Target, 2-C-methyl-D-erythritol 4-phosphate cytidylyltransferase from Erysipelotrichaceae: MNIALILAGGQGTRAKAAVPKQFVEIKGKPMIVYTLEKFQNCRSIDRICIVCSSEWNAFLLKAKESYSLDKLALFAEAGLNGLESAWKGICSLEEYPDSDLVMIHDAVRPFVDEETILDSIRVAKEHGCALSAIPCVETMVRSKEDLTCSEEMVPRDHLYRILTPQTFRLGILRDLFRDFKPELGELYPSAFTYYMAEGNPVYLSKGCERNIKITYPEDIEYFRKLFE

Starting binder, an 88-residue minibinder: SDELLEILNDDSTEEEFEAFLDEVEAFLDEAKASGEFNFDDGDDDEDDEDQIIFFTLLVNFAPVRLFTKDPALAERASELSDELYDLN

Here is the predicted structure of the unmutated complex.
């Protein structure tokens, strides 16, 4: 099976200021529903698991019914950070065999396309993992601590920007998380960064510049204009 | 207003849905009159208060539409959502 694992965890601890952007409504539909539809409508995706705070379960079940998201079958509780959320998502899949693929994707990336999804599956079948990536086309610098100065250029040759989807064989992620401890989430923001820190190589699959992480109000404005 | 930051859900009452829409309408009226509603372009700071307010408002329209039993509130939610986007 090919299982989409949608990371829809909020910021966790910023309760008075935290806004789960994945639930913002655009043209009468929550952003997360646009994202879920990309996986629902991809023939190579068999199941969808969502990792989200359980306070949104009633909303998600209502959305599942209203938008006919029949592949949305599993709901896992969000962690305190991205790595813990991935871990909890993997724990919810214990009934699935190690040979299945798990495609990790950000709920706030509604523009993923089918070609990106299919190439992620292809590369992960061959190598055990696949990170959606696009080449860095701009020269980069590493800033100092104050974020106002840099003395270090990072050459762009062979430099890639990592997006989601990020696909792994389920057995690989189970092995990675076998001795998971919550403090690891303070060191490693995601499963692939932890996987690399354990000495494992990662493999790159096709990405798309349009597959942005919705972050700013301008991104919402752009999204809305696609329907005019 | 701090009332605009309350997250609505399936436990919310029809009065709370309507109160939210009334506050959005008041917010829009104030923003149009003052011209002070503005986003800080190019700033990556997630603590930007105007961005937080904007996203919080947009999050609550879907709960109103999905959970209200009053079609008029659902329609009003859609209309106010469109108007809020037009501020940008």
């Amino acid at each position: 099976m090919n299982i989409a694992l949608i990371l829809a965890g909020g910021q966790g601890t910023r309760a008075k200021a935290a806004v789960p952007k994945q639930f913002v409504e655009i043209k009468g539909k929550p952003m997360i529903v646009y994202t879920l539809e990309k996986f629902q409508n991809c023939r190579s995706i068999d199941r969808i698991c969502i990792v989200c705070s359980s306070e949104w379960n009633a909303f998600l079940l209502k959305a599942k019914e209203s938008y006919s998201l029949d592949k949305l079958a599993l709901f896992a509780e969000a962690g305190l950070n991205g790595l813990e959320s991935a871990w909890k998502g993997i724990c919810s899949l214990e009934e699935y065999p190690d040979s299945d693929l798990v495609m990790i994707h950000d709920a706030v990336r509604p523009f993923v396309d089918e070609e990106t999804i299919l190439d992620s599956i292809r590369v992960a079948k061959e190598h055990g993992c696949a990170l959606s990536a696009i080449p860095c086309v701009e020269t980069m610098v590493r800033s100092k601590e104050d974020l106002t100065c840099s003395e270090e250029m990072v050459p762009r040759d062979h430099l890639y920007r990592i997006l989601t989807p990020q696909t792994f064989r389920l057995g690989i992620l189970r092995d990675l998380f076998r001795d998971f401890k919550p403090e690891l989430g303070e060191l490693y923001p995601s499963a692939f960064t932890y996987y690399m820190a354990e000495g494992n190589p990662v493999y790159l699959s096709k990405g798309c510049e349009r597959n942005i992480k919705i972050t700013y109000p301008e991104d919402i404005e752009y999204f809305r204009k696609l329907f005019e | 207003s701090d009332e605009l930051l309350e997250i609505l859900n399936d436990d919310s009452t029809e009065e709370e849905f309507e109160a939210f829409l009334d506050e959005v309408e008041a917010f829009l009226d104030e923003a149009k009159a003052s011209g002070e509603f503005n986003f800080d372009d190019g700033d990556d700071d997630e603590d930007d208060e105007d961005q937080i307010i904007f996203f919080t408002l947009l999050v609550n329209f879907a709960p109103v539409r999905l959970f209200t039993k009053d079609p008029a509130l659902a329609e009003r939610a859609s209309e106010l959502s469109d108007e809020l986007y037009d501020l940008n």

The site on the target includes a stretch from Ala17 to Gly28, a helix bearing Trp56, Ala58, Phe59 and Lys62, and a region from Tyr216 to Arg224. All structures and effects here are computed, and none has been confirmed by experiment. Each variant is compared with the parent, the best design so far.

Binder Phe55, in helix 2, lies against target Val19, Lys21, Val24, Tyr216, Pro217 and Ile220, while binder Ala62 touches target Phe59. What do Phe55 to Leu and Ala62 to Asp together do to binding?

Prediction: They impair it greatly, and no reliable pose emerges. A smaller side chain at 55 or a charge beside an aromatic ring could be responsible, but the pair cannot be separated. The parent stays.

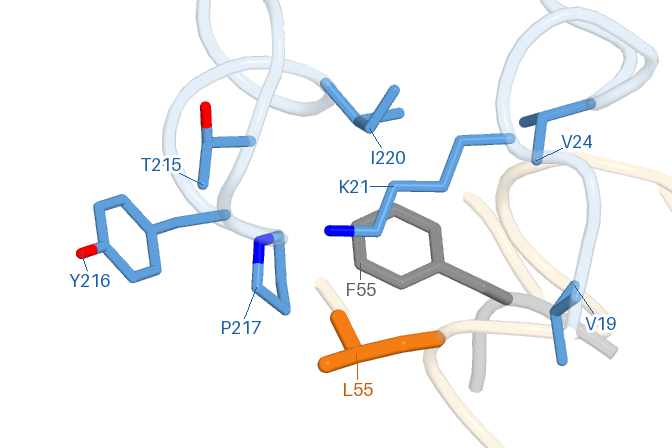
Phe55 to Leu overlaid on the parent's pose near target Val19, Lys21 and Pro217, with the old side chain gray, the new orange and target residues blue. The close-ups each come from a single predicted structure, whose polar contacts are dashed; the discussion ignores those that don't recur across predictions.

Binder Asp44, in a loop, has no lasting target contact. Binder Arg65, in helix 2, forms a salt bridge with target Glu25 and a hydrogen bond to the Gly28 backbone. Is binding better with Asp44 to Tyr and Arg65 to Ser?

Prediction: No, far worse, with no dependable pose. Serine probably cannot reach arginine's partners, though Tyr44 may share the blame. Both mutations are dropped.

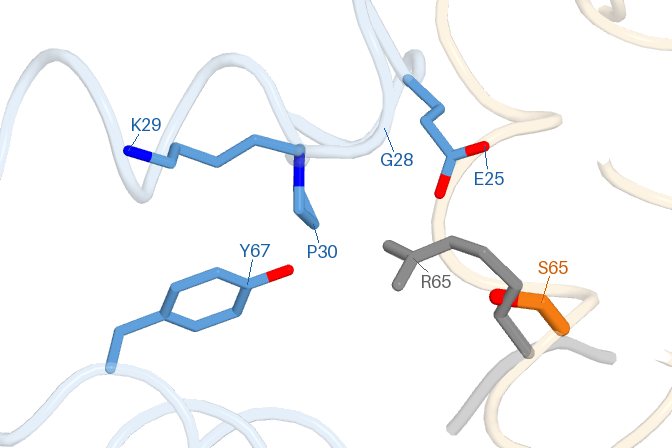
Arg65 to Ser near target Glu25 and Gly28.

In the same binder loop, Phe39 grazes target Pro217 and Asp40 has no regular partner. After Phe39 to Tyr and Asp40 to Leu, does binding go down?

Prediction: No, it goes up. Both new side chains rest on target Pro217, Leu40 also meets target Glu218, and binder Asp41 no longer sits near that like charge. Added packing and reduced repulsion plausibly help, though neither mutation can claim the gain alone. This becomes the parent.

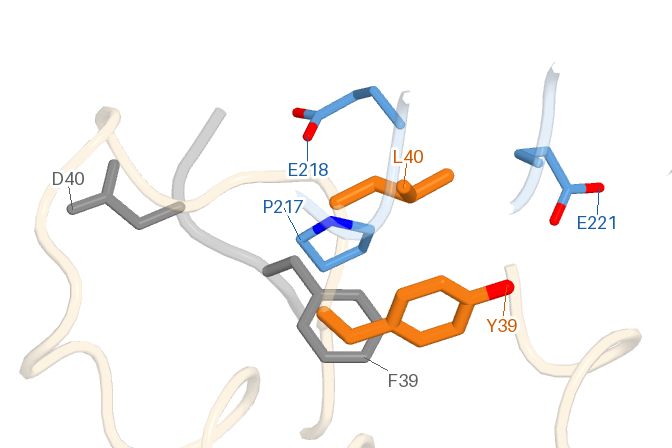
Phe39 to Tyr and Asp40 to Leu near target Pro217, Glu218 and Glu221.

Binder Arg65 still holds target Glu25 and Gly28. Tighter or looser binding after Arg65 to Lys?

Prediction: Much looser, and the binder finds no convincing placement. Lysine keeps the positive charge, so charge alone is apparently not enough, and side-chain shape may matter. Arginine stays.

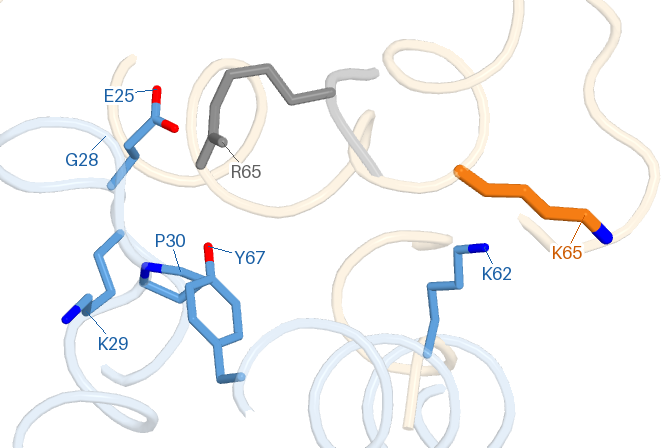
Arg65 to Lys near target Glu25 and Gly28.

Binder Phe67, in helix 2, nestles against target Ala58, Phe59 and Lys62. Does Phe67 to Ala make this a weaker binder?

Prediction: Yes, far weaker. Alanine only brushes target Lys62, and binder Arg65 loses its hydrogen bond to target Gly28. A methyl group probably cannot cover the surface that the ring did. The parent is kept.

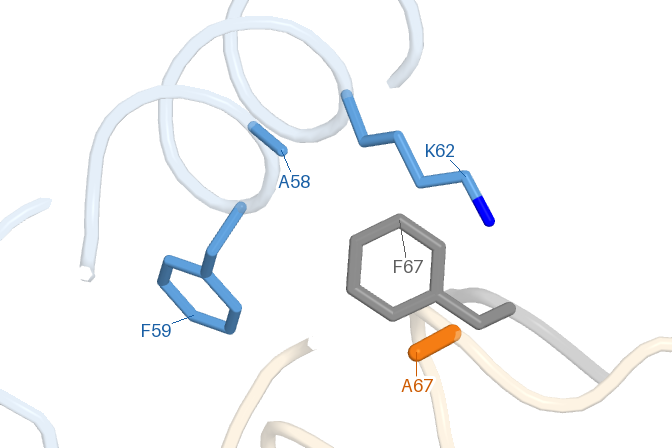
Phe67 to Ala near target Ala58, Phe59 and Lys62.

Binder Phe55 sits among target Val19, Lys21, Tyr216, Pro217 and Ile220, and binder Arg65 pairs with target Glu25. How do Phe55 to Tyr and Arg65 to Met affect binding?

Prediction: They leave it about unchanged. Tyr55 keeps most of the packing and hydrogen-bonds to the target's Thr215 backbone. Met65 lies along target Glu25 and Gly28 without polar bonds, while binder Ser81 gains a hydrogen bond to Glu25 and binder Asp82 a salt bridge to target Arg224. Gains may offset losses, so the Arg65 salt bridge seems dispensable in this combination. Neither mutation is adopted.

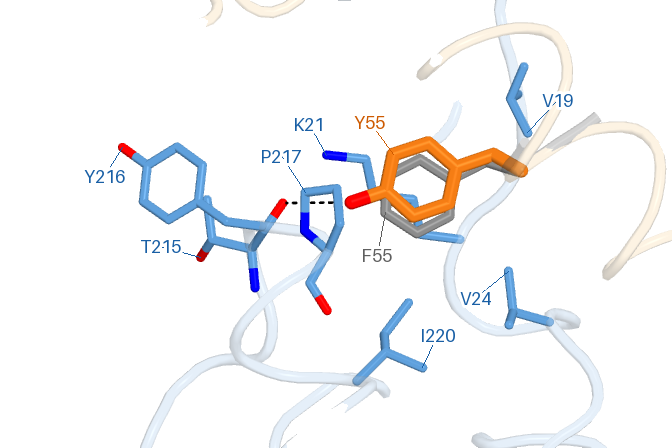
Phe55 to Tyr near target Val19, Lys21 and Thr215.

The ring of binder Phe55 touches target Lys21 as well as nonpolar neighbours. Does the binder bind better with Phe55 to Glu?

Prediction: No, about the same. Glu55 forms a salt bridge with target Lys21 and still touches Val19 and Ile220, while binder Phe54 and Val59 lose some packing. The charge pair seems to compensate for the missing ring. The parent stands.

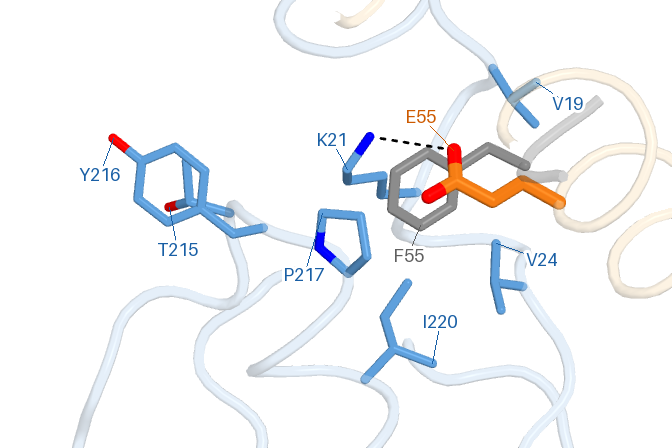
Phe55 to Glu near target Val19, Lys21 and Ile220.

Binder Ser81, in helix 3, makes only glancing contact with target Glu25. Does binding fall after Ser81 to Asn?

Prediction: No, it stays roughly level. Asn81 hydrogen-bonds to the backbone of target Glu25, and binder Asp86 pairs with target Arg224. However, binder Leu58 loses its backbone bond to Glu25 and binder Arg65 its packing on target Gly28, so the changes may cancel. Serine remains.

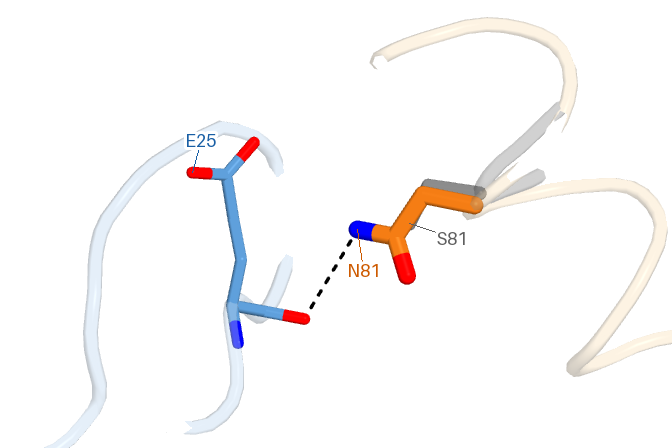
Ser81 to Asn beside target Glu25.

Binder Asp44 makes no consistent contact from its loop. Is binding tighter or looser after Asp44 to Arg?

Prediction: Tighter, although Arg44 has no consistent contact either. Binder Leu66 gains target Ala63 and binder Ser81 bonds to target Glu25, while binder Tyr39 and Leu40 lose their packing. These shifts do not clearly explain the gain. Reversing a charge in a very acidic loop may ease repulsion from target Glu218 and Glu221. The variant becomes the parent.

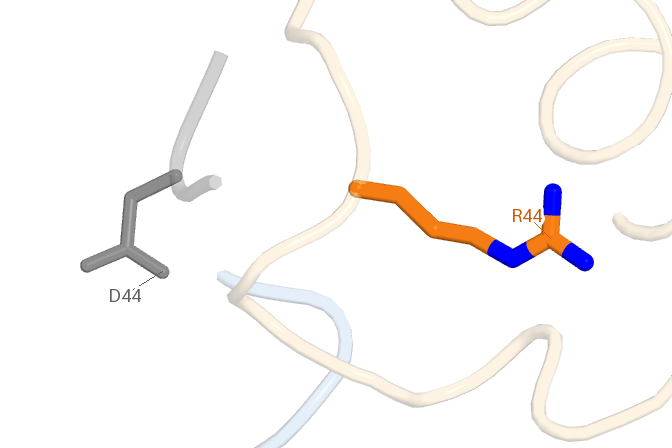
Asp44 to Arg, with no target residue near enough to draw.

Binder Pro63, in helix 2, rests on target Phe59, and binder Ser78, in helix 3, has no stable partner. Do Pro63 to Thr and Ser78 to Arg weaken binding?

Prediction: No, they strengthen it. Thr63 only skims target Phe59 and Arg78 finds no partner. Elsewhere, binder Tyr39 regains target Pro217 and hydrogen-bonds to Glu221, while binder Arg65 loses its bond to target Gly28. The benefit looks indirect, perhaps from a helix freed of proline or a less negative binder. Both mutations carry forward.

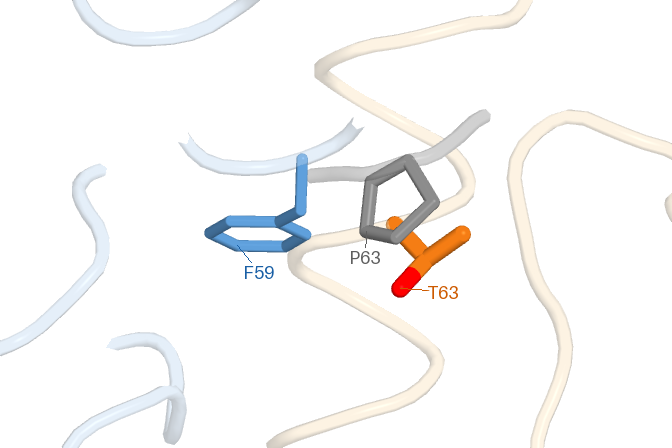
Pro63 to Thr beside target Phe59.

Binder Ile7, in a loop, leans on target Trp56. What is the effect of Ile7 to Arg on binding?

Prediction: It is severely impaired, with no trustworthy pose. A compact nonpolar side chain probably suits this tryptophan better than a long, charged one. Isoleucine stays.

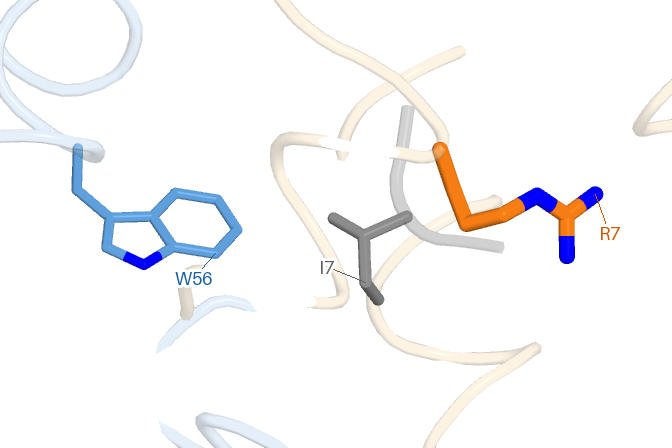
Ile7 to Arg beside target Trp56.

Binder Ala62 touches target Glu25 and Phe59, and binder Arg65 contacts target Gly28 and salt-bridges to Glu25. Is binding improved by Ala62 to Ser and Arg65 to His?

Prediction: No, it is far worse, and the placement becomes uncertain. Histidine may be too short and rigid to replace arginine, but this variant cannot apportion the loss. The parent is unchanged.

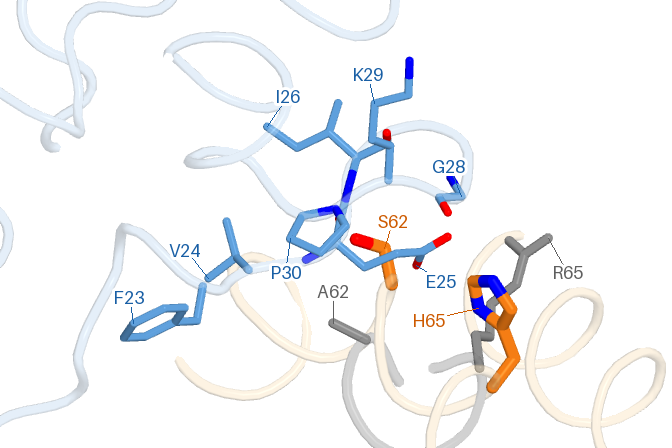
Ala62 to Ser and Arg65 to His near target Phe23, Glu25 and Gly28.

Binder Asp50, in helix 2, has no persistent contact with the target. After Asp50 to Glu, does binding drop?

Prediction: Yes, sharply, and no credible pose remains. The contacts do not explain why adding a single methylene group costs so much. Aspartate is retained.

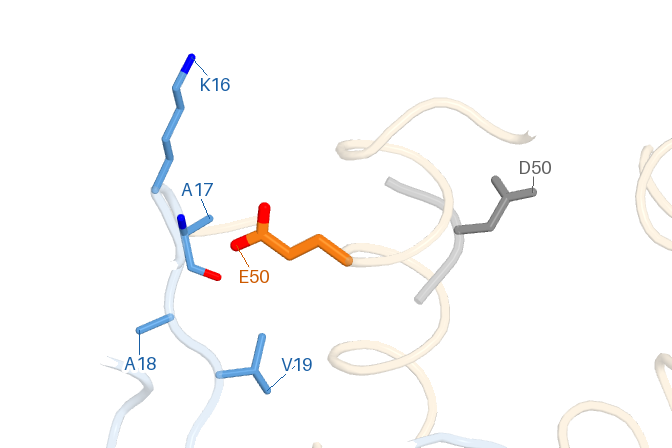
Asp50 to Glu near target Lys16, Ala17 and Val19.

Binder Phe55 spans the target from Val19, Lys21 and Val24 to Tyr216, Pro217 and Ile220, and binder Ala62 meets target Glu25 and Phe59. Tighter or looser with Phe55 to Glu and Ala62 to Ser?

Prediction: Neither, really. Glu55 forms salt bridges with target Arg14 and Lys21, Ser62 hydrogen-bonds to target Glu25, and binder Ile7 shifts from target Trp56 to Val19. Polar bonds again seem to balance lost packing. Since Ser62 is tolerated here, His65 is the likelier cause of the earlier loss. The parent stays.

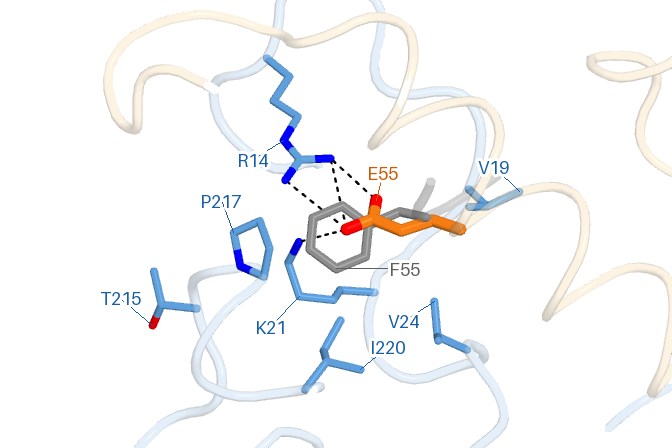
Phe55 to Glu near target Arg14, Lys21 and Val24.

Binder Asp10, in a loop, touches target Ala58, and binder Ala62 sits against target Glu25 and Phe59. Do Asp10 to Glu and Ala62 to Ser make a weaker binder?

Prediction: No, binding is essentially unchanged. Glu10 keeps target Ala58, while Ser62 hydrogen-bonds to the backbone of target Phe23 and Glu25 and touches Pro30 and Phe59. The new bonds may merely repay the cost of taking a hydroxyl out of water. Neither mutation is kept.

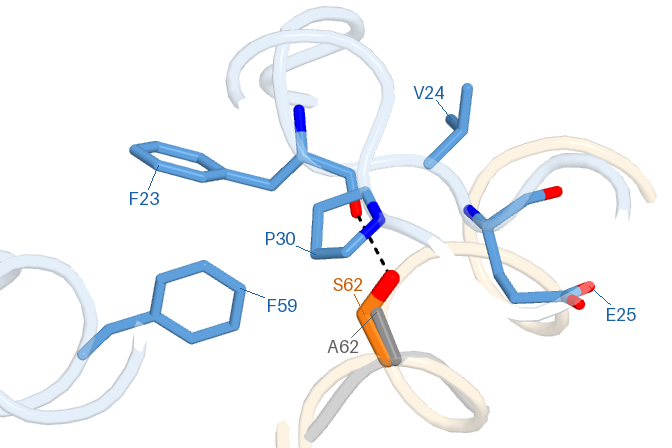
Ala62 to Ser near target Phe23, Glu25 and Phe59.

The best design carries Phe39 to Tyr, Asp40 to Leu, Asp44 to Arg, Pro63 to Thr and Ser78 to Arg: SDELLEILNDDSTEEEFEAFLDEVEAFLDEAKASGEFNYLDGDRDEDDEDQIIFFTLLVNFATVRLFTKDPALAERARELSDELYDLN

It is predicted to bind far better than the start, with a confidently modelled interface. In this final model, binder Arg44 does reach the target, resting on Tyr216 and forming a salt bridge with Glu218.

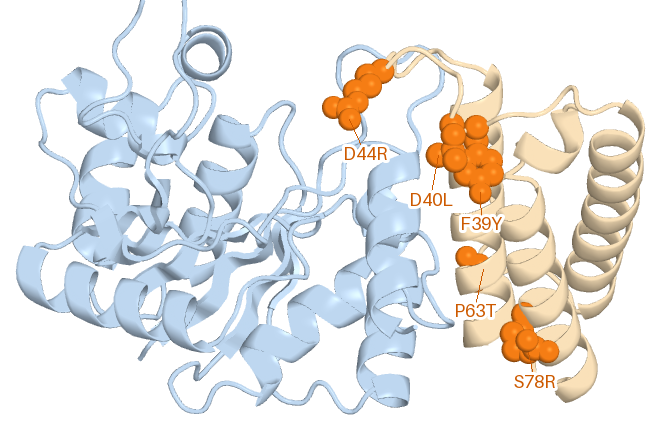
The final complex, with the target pale blue, the binder pale orange and side chains that differ from the start as orange spheres.

Against this target, the predictions favor nonpolar binder anchors: Phe67 on target Ala58, Phe59 and Lys62, and Ile7 on target Trp56. Binder position 55 packs broadly as phenylalanine, but accepts glutamate paired with target Lys21 and, alongside Met65, tyrosine. Target Glu25 is held by the binder's Leu58 backbone, Ser81 and Arg65. Position 65 does well with arginine and may tolerate methionine, while position 62 suits small residues, alanine or serine. Near target Pro217, Glu218 and Glu221, the predictions favor a less acidic binder loop, with Tyr39 and Leu40 as a pair and arginine at 44. Thr63 and Arg78 also help as a pair.

They disfavor binder Ala67, Arg7, Lys65 and, for unclear reasons, Glu50. Ser65, His65, Tyr44, Leu55 and Asp62 call for caution, though each fared badly only in combination with another mutation.